Q: What is the target, and where does the binder sit on it?

A: It is a response regulator receiver protein from Pseudomonadota, possibly just one domain of it. The site spans a largely hydrophobic helical surface and neighbouring loops. All structures and binding effects here are inferred by computation, not measured.

Q: The target sequence is: MLHCFIVDDSDIIRKFTRLIFENLGFRVSEADGPVAAFERLRTESPDYILVDWRLPDTNSIEFIAKLRTLPLDQRPYIIYLVTENEPHEIKRALAAGADSFLLKPFNREIIEMKLAEIRVTA

The starting binder, a nanobody, is: QLQLVESGGGLVQAGGSMRLSCAASGSIANYIMGWHRQAPGKQRELVAAIYDRYTIYDDSVKGRFTISRDNTKNTVYLQMNSLKVEDTAVYYCARPKHGSSDDPDYWGQGTQVTVSS

Here is the predicted structure of the unmutated complex.
Amino acid sequence: MLHCFIVDDSDIIRKFTRLIFENLGFRVSEADGPVAAFERLRTESPDYILVDWRLPDTNSIEFIAKLRTLPLDQRPYIIYLVTENEPHEIKRALAAGADSFLLKPFNREIIEMKLAEIRVTA
Amino acid sequence: QLQLVESGGGLVQAGGSMRLSCAASGSIANYIMGWHRQAPGKQRELVAAIYDRYTIYDDSVKGRFTISRDNTKNTVYLQMNSLKVEDTAVYYCARPKHGSSDDPDYWGQGTQVTVSS
């Protein structure tokens, strides 16, 4: 069972994103900010990490860079979540260690297409 | 400018049922639509939300309340069953400006629901 870890400060967005990924057969864990996220990653090594562009008390791009320094058992696929297609911000997130990005809002079909892209290019 | 208009509130006895409606002046199909409530002296809180085929509920109403929508009528509903005095509040319909927003931007005027013992 693949593991998706959601880092987003919105309760509503996390709940809908969880429902989408669970419906696709994933195990899901969540954090509402970077402190909670780092605590969970001490004992978990997810296959996918979703990182919202806006997090409390930190820049999400800096958070992604820190994630890549963690001694995880496996290298997670990191998806940067955005509300606008802003090329400079997306390029900075990719340079910091994100593997791709995804525009919100998304549904099951959008997530399925994204996961299929990852499989083909991996 | 999107307008949201709630209706269906009123007085109901505990254990009863009530259906709220929220008519939108524009499309709701690709947005997170929500019902919130504010009881006297309390903060406004999410009751239920609907996006695409998915629904979420506050634990206090799960199993008793059902959110639904009709995209052809641009209308969101809240069916409230097994009502309790604690459900007494002003109920608000809400939509974000963007479907991806985590904060509602458009609010209805609210409809009072009063549950008597």

With each chain numbered sequentially, how do they meet?

A: The binder's Ile32 in CDR1 and Ala49, Tyr51, Tyr54 and Ile56 in CDR2 gather around target Phe16. Framework Leu46 rests on target Ile12, and CDR3 touches target Thr83 through Ser100.

Q: Is the first step, Ile56Met, likely to gain or lose affinity?

A: It is predicted to lose affinity. Ile56 lies against target Ile12, Lys15 and Phe16. The methionine variant cannot be placed reliably, so its contacts offer no explanation.

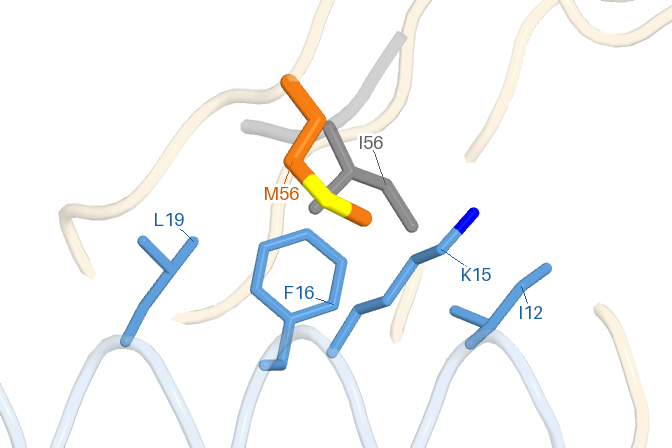
Ile56Met, with the old side chain gray, the new one orange, and target Ile12, Lys15, Phe16 and Leu19 blue. Only one of the repeated predictions is pictured each time, with dashes for its possible hydrogen bonds; the description keeps to bonds found in a majority of the models.

Q: How does His98Trp rank against the current lead, still the starting design?

A: Above it in predicted binding, so it becomes the current lead. In CDR3, histidine has no stable contact, whereas tryptophan reaches target Ile13 and Pro105. The larger ring probably covers nonpolar surface that histidine leaves open.

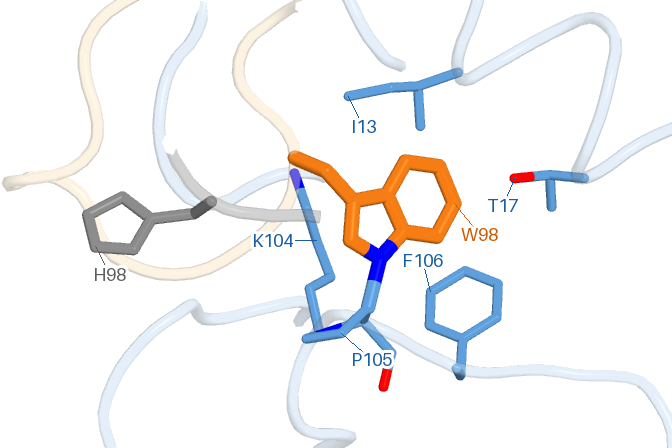
His98Trp near target Ile13, Lys104, Pro105 and Phe106, with the old binder overlaid on the new pose.

Q: Tighter or looser binding after Ala29Ile?

A: Neither, really, as modelled, and the edit is not kept. Neither side chain at this CDR1 position steadily engages the target.

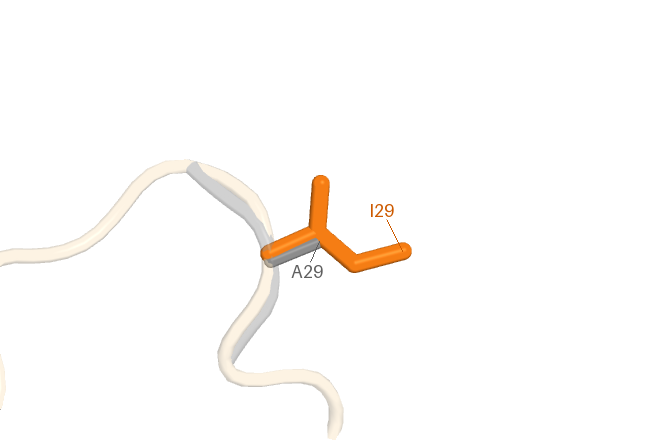
Ala29Ile, with no target residue near enough to draw.

Q: How would you rate Thr55Met?

A: Most likely neutral for predicted binding, so threonine stays. Both residues only graze target Phe16 and Leu19 from CDR2. Binder Asp102 is no longer near the like-charged target Glu84, with no evident benefit.

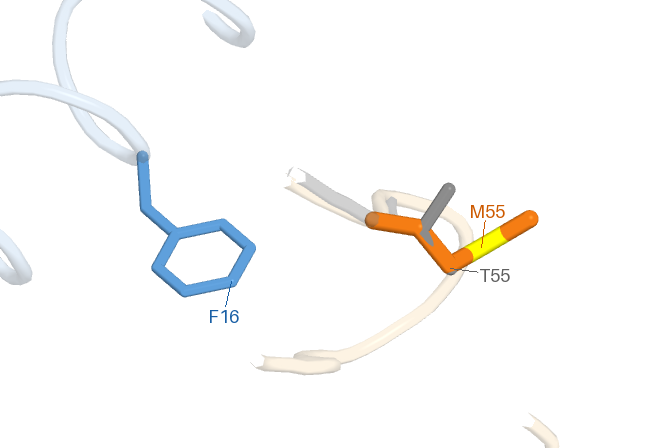
Thr55Met beside target Phe16.

Q: Does Tyr54Thr gain or lose affinity?

A: It is expected to lose a great deal. In the current lead, Tyr54 spans target Phe16, Leu19, Ile20 and Asn23; threonine reaches only Phe16, apparently too short to cover the patch. Binder Tyr51 gains packing on target Pro105 and Asn107 but loses its hydrogen bond to the backbone of target Phe106.

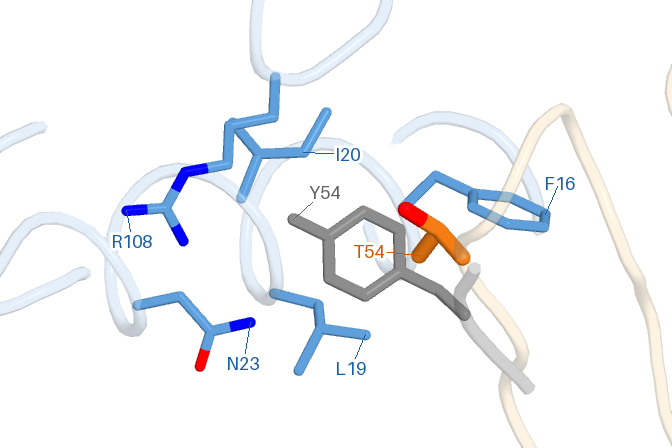
Tyr54Thr with target Phe16, Leu19, Ile20 and Asn23.

Q: Where does Tyr54Val rank against the current lead?

A: Far below it in computed binding. Valine retains target Phe16 and Leu19 but misses Ile20 and Asn23, and binder Pro96 comes off target Ile12. Hydrophobicity without reach seems insufficient here.

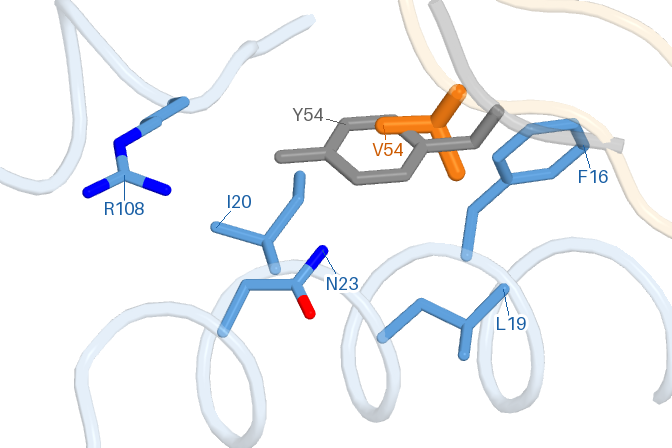
Tyr54Val with target Phe16, Leu19, Ile20 and Asn23.

Q: Is binding tighter or looser with Tyr54Phe?

A: Tighter, by prediction, and the edit joins Trp98 in the current lead. Phenylalanine covers target Phe16, Leu19, Ile20 and Asn23 just as tyrosine does, so the contacts alone do not explain the gain. Possibly the ring supplies the fit, while tyrosine's hydroxyl is costly to take out of water.

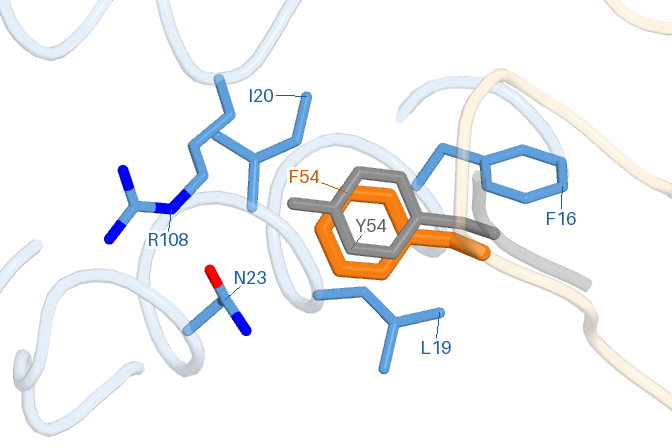
Tyr54Phe with target Phe16, Leu19, Ile20 and Asn23.

Q: How does Trp98Leu rate?

A: Most likely harmful to modelled binding. Trp98 now lies against target Ile13, Lys104, Pro105 and Phe106. Leucine keeps Pro105 and makes a backbone hydrogen bond to Lys104, but gives up Ile13 and Phe106. The broad indole ring seems better able to bridge helix and loop.

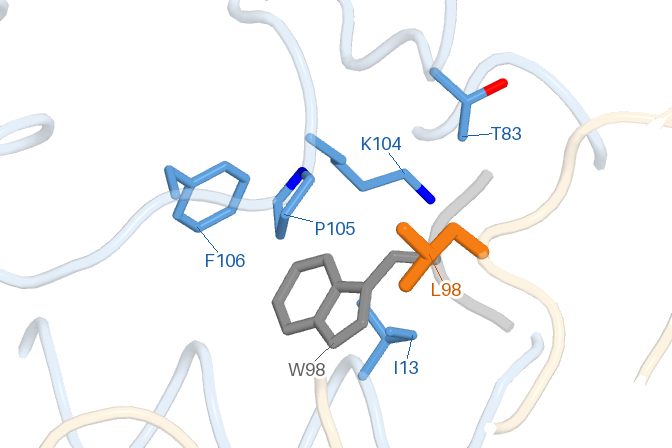
Trp98Leu among target Ile13, Lys104, Pro105 and Phe106.

Q: Should Ile32Phe gain or lose affinity?

A: A large loss is predicted. Ile32 nestles against target Ile12 and Phe16, while phenylalanine yields no dependable arrangement of the complex. The ring may be too bulky for this space, though that is conjecture.

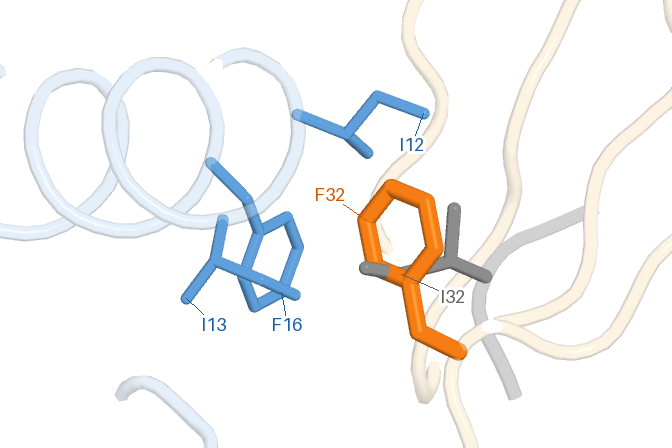
Ile32Phe beside target Ile12, Ile13 and Phe16.

Q: How does Ser100Gln compare with the current lead?

A: About level in predicted binding, so serine stays. Its backbone hydrogen bond to target Thr83 gives way to glancing contact with target Trp53 and Thr83. The longer polar side chain appears to find no firm partner.

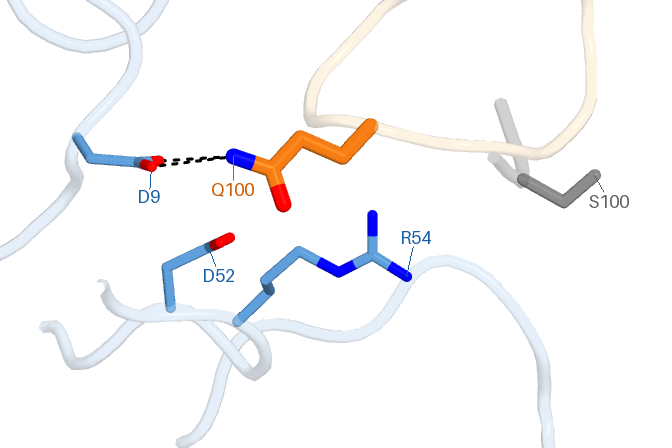
Ser100Gln near target Asp9, Asp52 and Arg54, with the old binder overlaid on the new pose.

Q: Tighter or looser after Arg53Phe?

A: Looser, as computed. In CDR2, Arg53 forms a salt bridge with target Glu109 and leans on target Arg108 despite their shared charge. Phenylalanine merely brushes target Asn23 and Arg108. Losing the bridge and packing probably outweighs any relief from repulsion, including that between binder Asp52 and target Glu109.

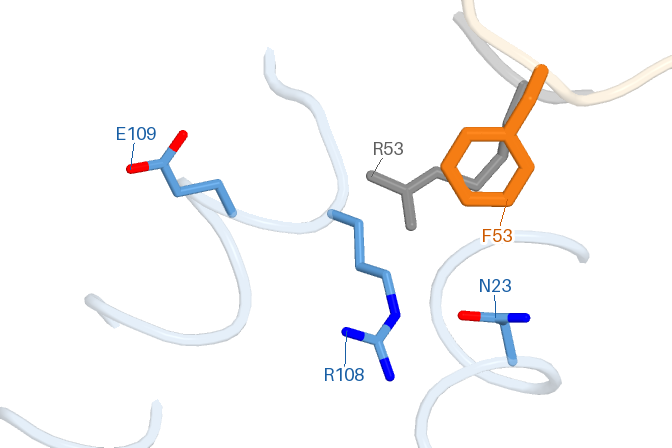
Arg53Phe with target Asn23, Arg108 and Glu109.

Q: What is your rating of Trp98Pro?

A: Very harmful to predicted binding. Tryptophan's packing across target Ile13, Lys104, Pro105 and Phe106 shrinks to faint contact with target Ser10, Ile13 and Lys104, and new contacts in CDR2 do not compensate. Proline offers much less surface and may also distort the loop.

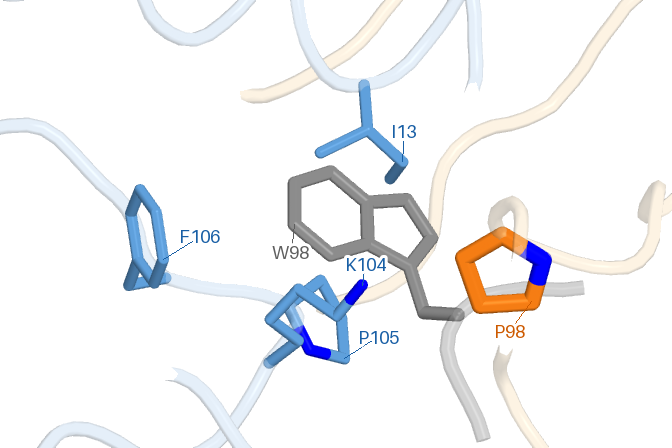
Trp98Pro among target Ile13, Lys104, Pro105 and Phe106.

Q: Is Tyr51Asn likely to raise or lower affinity?

A: It is expected to lower it sharply. Tyr51 presses against target Phe16, Phe106 and Asn107 and hydrogen bonds to the Phe106 backbone. The asparagine variant has no trustworthy placement; presumably a short amide cannot replace both the ring and the reach of its hydroxyl.

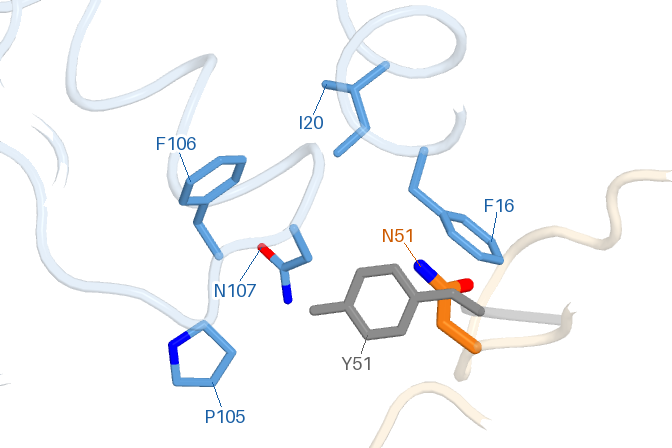
Tyr51Asn with target Phe16, Pro105, Phe106 and Asn107.

Q: Where does Ser101Pro stand against the current lead?

A: Above it in modelled binding, and it is carried forward with Phe54 and Trp98. In CDR3, serine only skims target Trp53 and Arg54, whereas proline settles onto target Ser10, Ile12 and Ile13, although binder Ala49 loses contact with target Ile12. Proline's ring plausibly adds nonpolar packing while stiffening the loop.

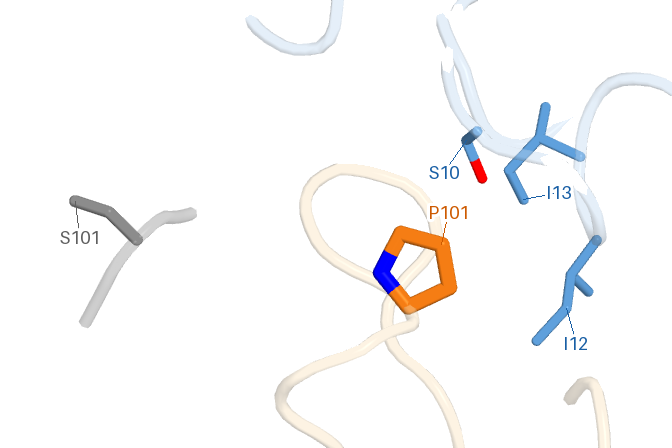
Ser101Pro by target Ser10, Ile12 and Ile13, with the old binder overlaid on the new pose.

Q: Does Ser100Leu tighten or loosen binding?

A: It is predicted to loosen it. Ser100 now just grazes target Arg54. Leucine and binder Pro101 both gain contact with target Thr83, but Pro101 leaves target Ser10, and binder Leu46 and Ile56 come off target Ile12. The local gain may shift the binder away from better packing.

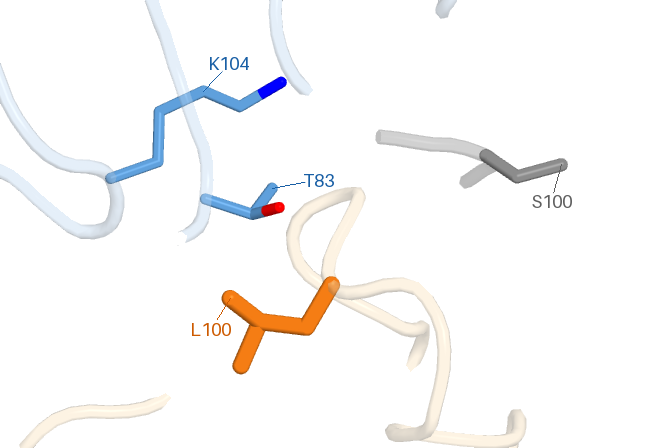
Ser100Leu near target Thr83 and Lys104, with the old binder overlaid on the new pose.

Q: How would you rate Pro104Arg?

A: Most likely harmful to computed binding. Neither residue at this CDR3 position steadily touches the target, so the effect looks indirect, perhaps through loop shape. Binder Tyr51, Trp98 and Pro101 lose packing on target Asn107, Phe106 and Ser10, respectively. New contacts, including a backbone hydrogen bond from Trp98 to target Lys104, do not appear to make up for it.

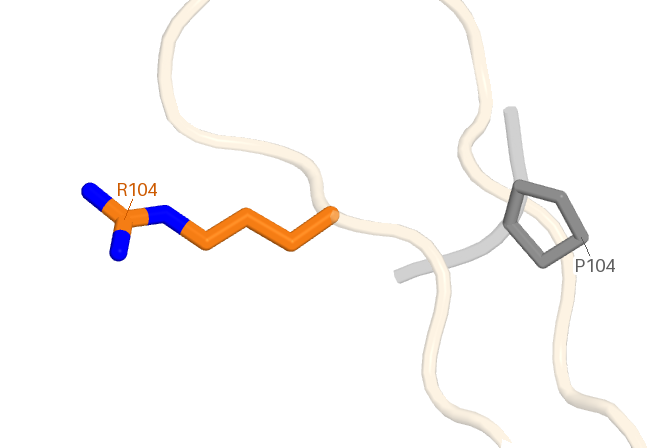
Pro104Arg, with the old binder overlaid on the new pose and no target residue near enough to draw.

Q: Which design comes out best overall?

A: Tyr54Phe/His98Trp/Ser101Pro, whose predicted binding is far better than the starting design's and whose interface is modelled with confidence. Its sequence is: QLQLVESGGGLVQAGGSMRLSCAASGSIANYIMGWHRQAPGKQRELVAAIYDRFTIYDDSVKGRFTISRDNTKNTVYLQMNSLKVEDTAVYYCARPKWGSPDDPDYWGQGTQVTVSS

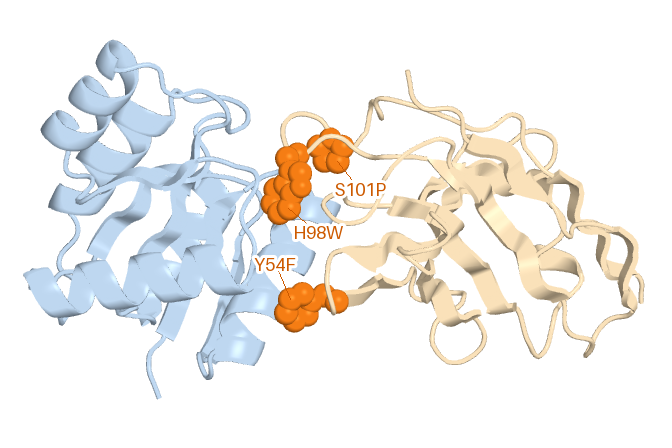
The whole final complex, with the target pale blue, the binder pale orange and the Tyr54Phe/His98Trp/Ser101Pro side chains as orange spheres.

Q: What does this target want from a binder?

A: The predictions favor well-fitted hydrophobic cover over target Ile12, Ile13, Phe16, Leu19 and Ile20. On the binder, that means an aromatic ring at 54, preferably phenylalanine, isoleucines at 32 and 56, and proline at 101. Tryptophan at 98 links that helix to the target's Lys104 to Phe106 loop. They also favor keeping Tyr51, with its hydrogen bond to the target backbone, and Arg53, with its salt bridge to target Glu109.

They argue against the smaller replacements tried at binder positions 51, 54 and 98, and against phenylalanine at 32 or 53, methionine at 56 and leucine at 100. Larger hydrophobic residues at 29 and 55 bring no predicted benefit, while binder Pro104 seems worth keeping even without a steady target contact.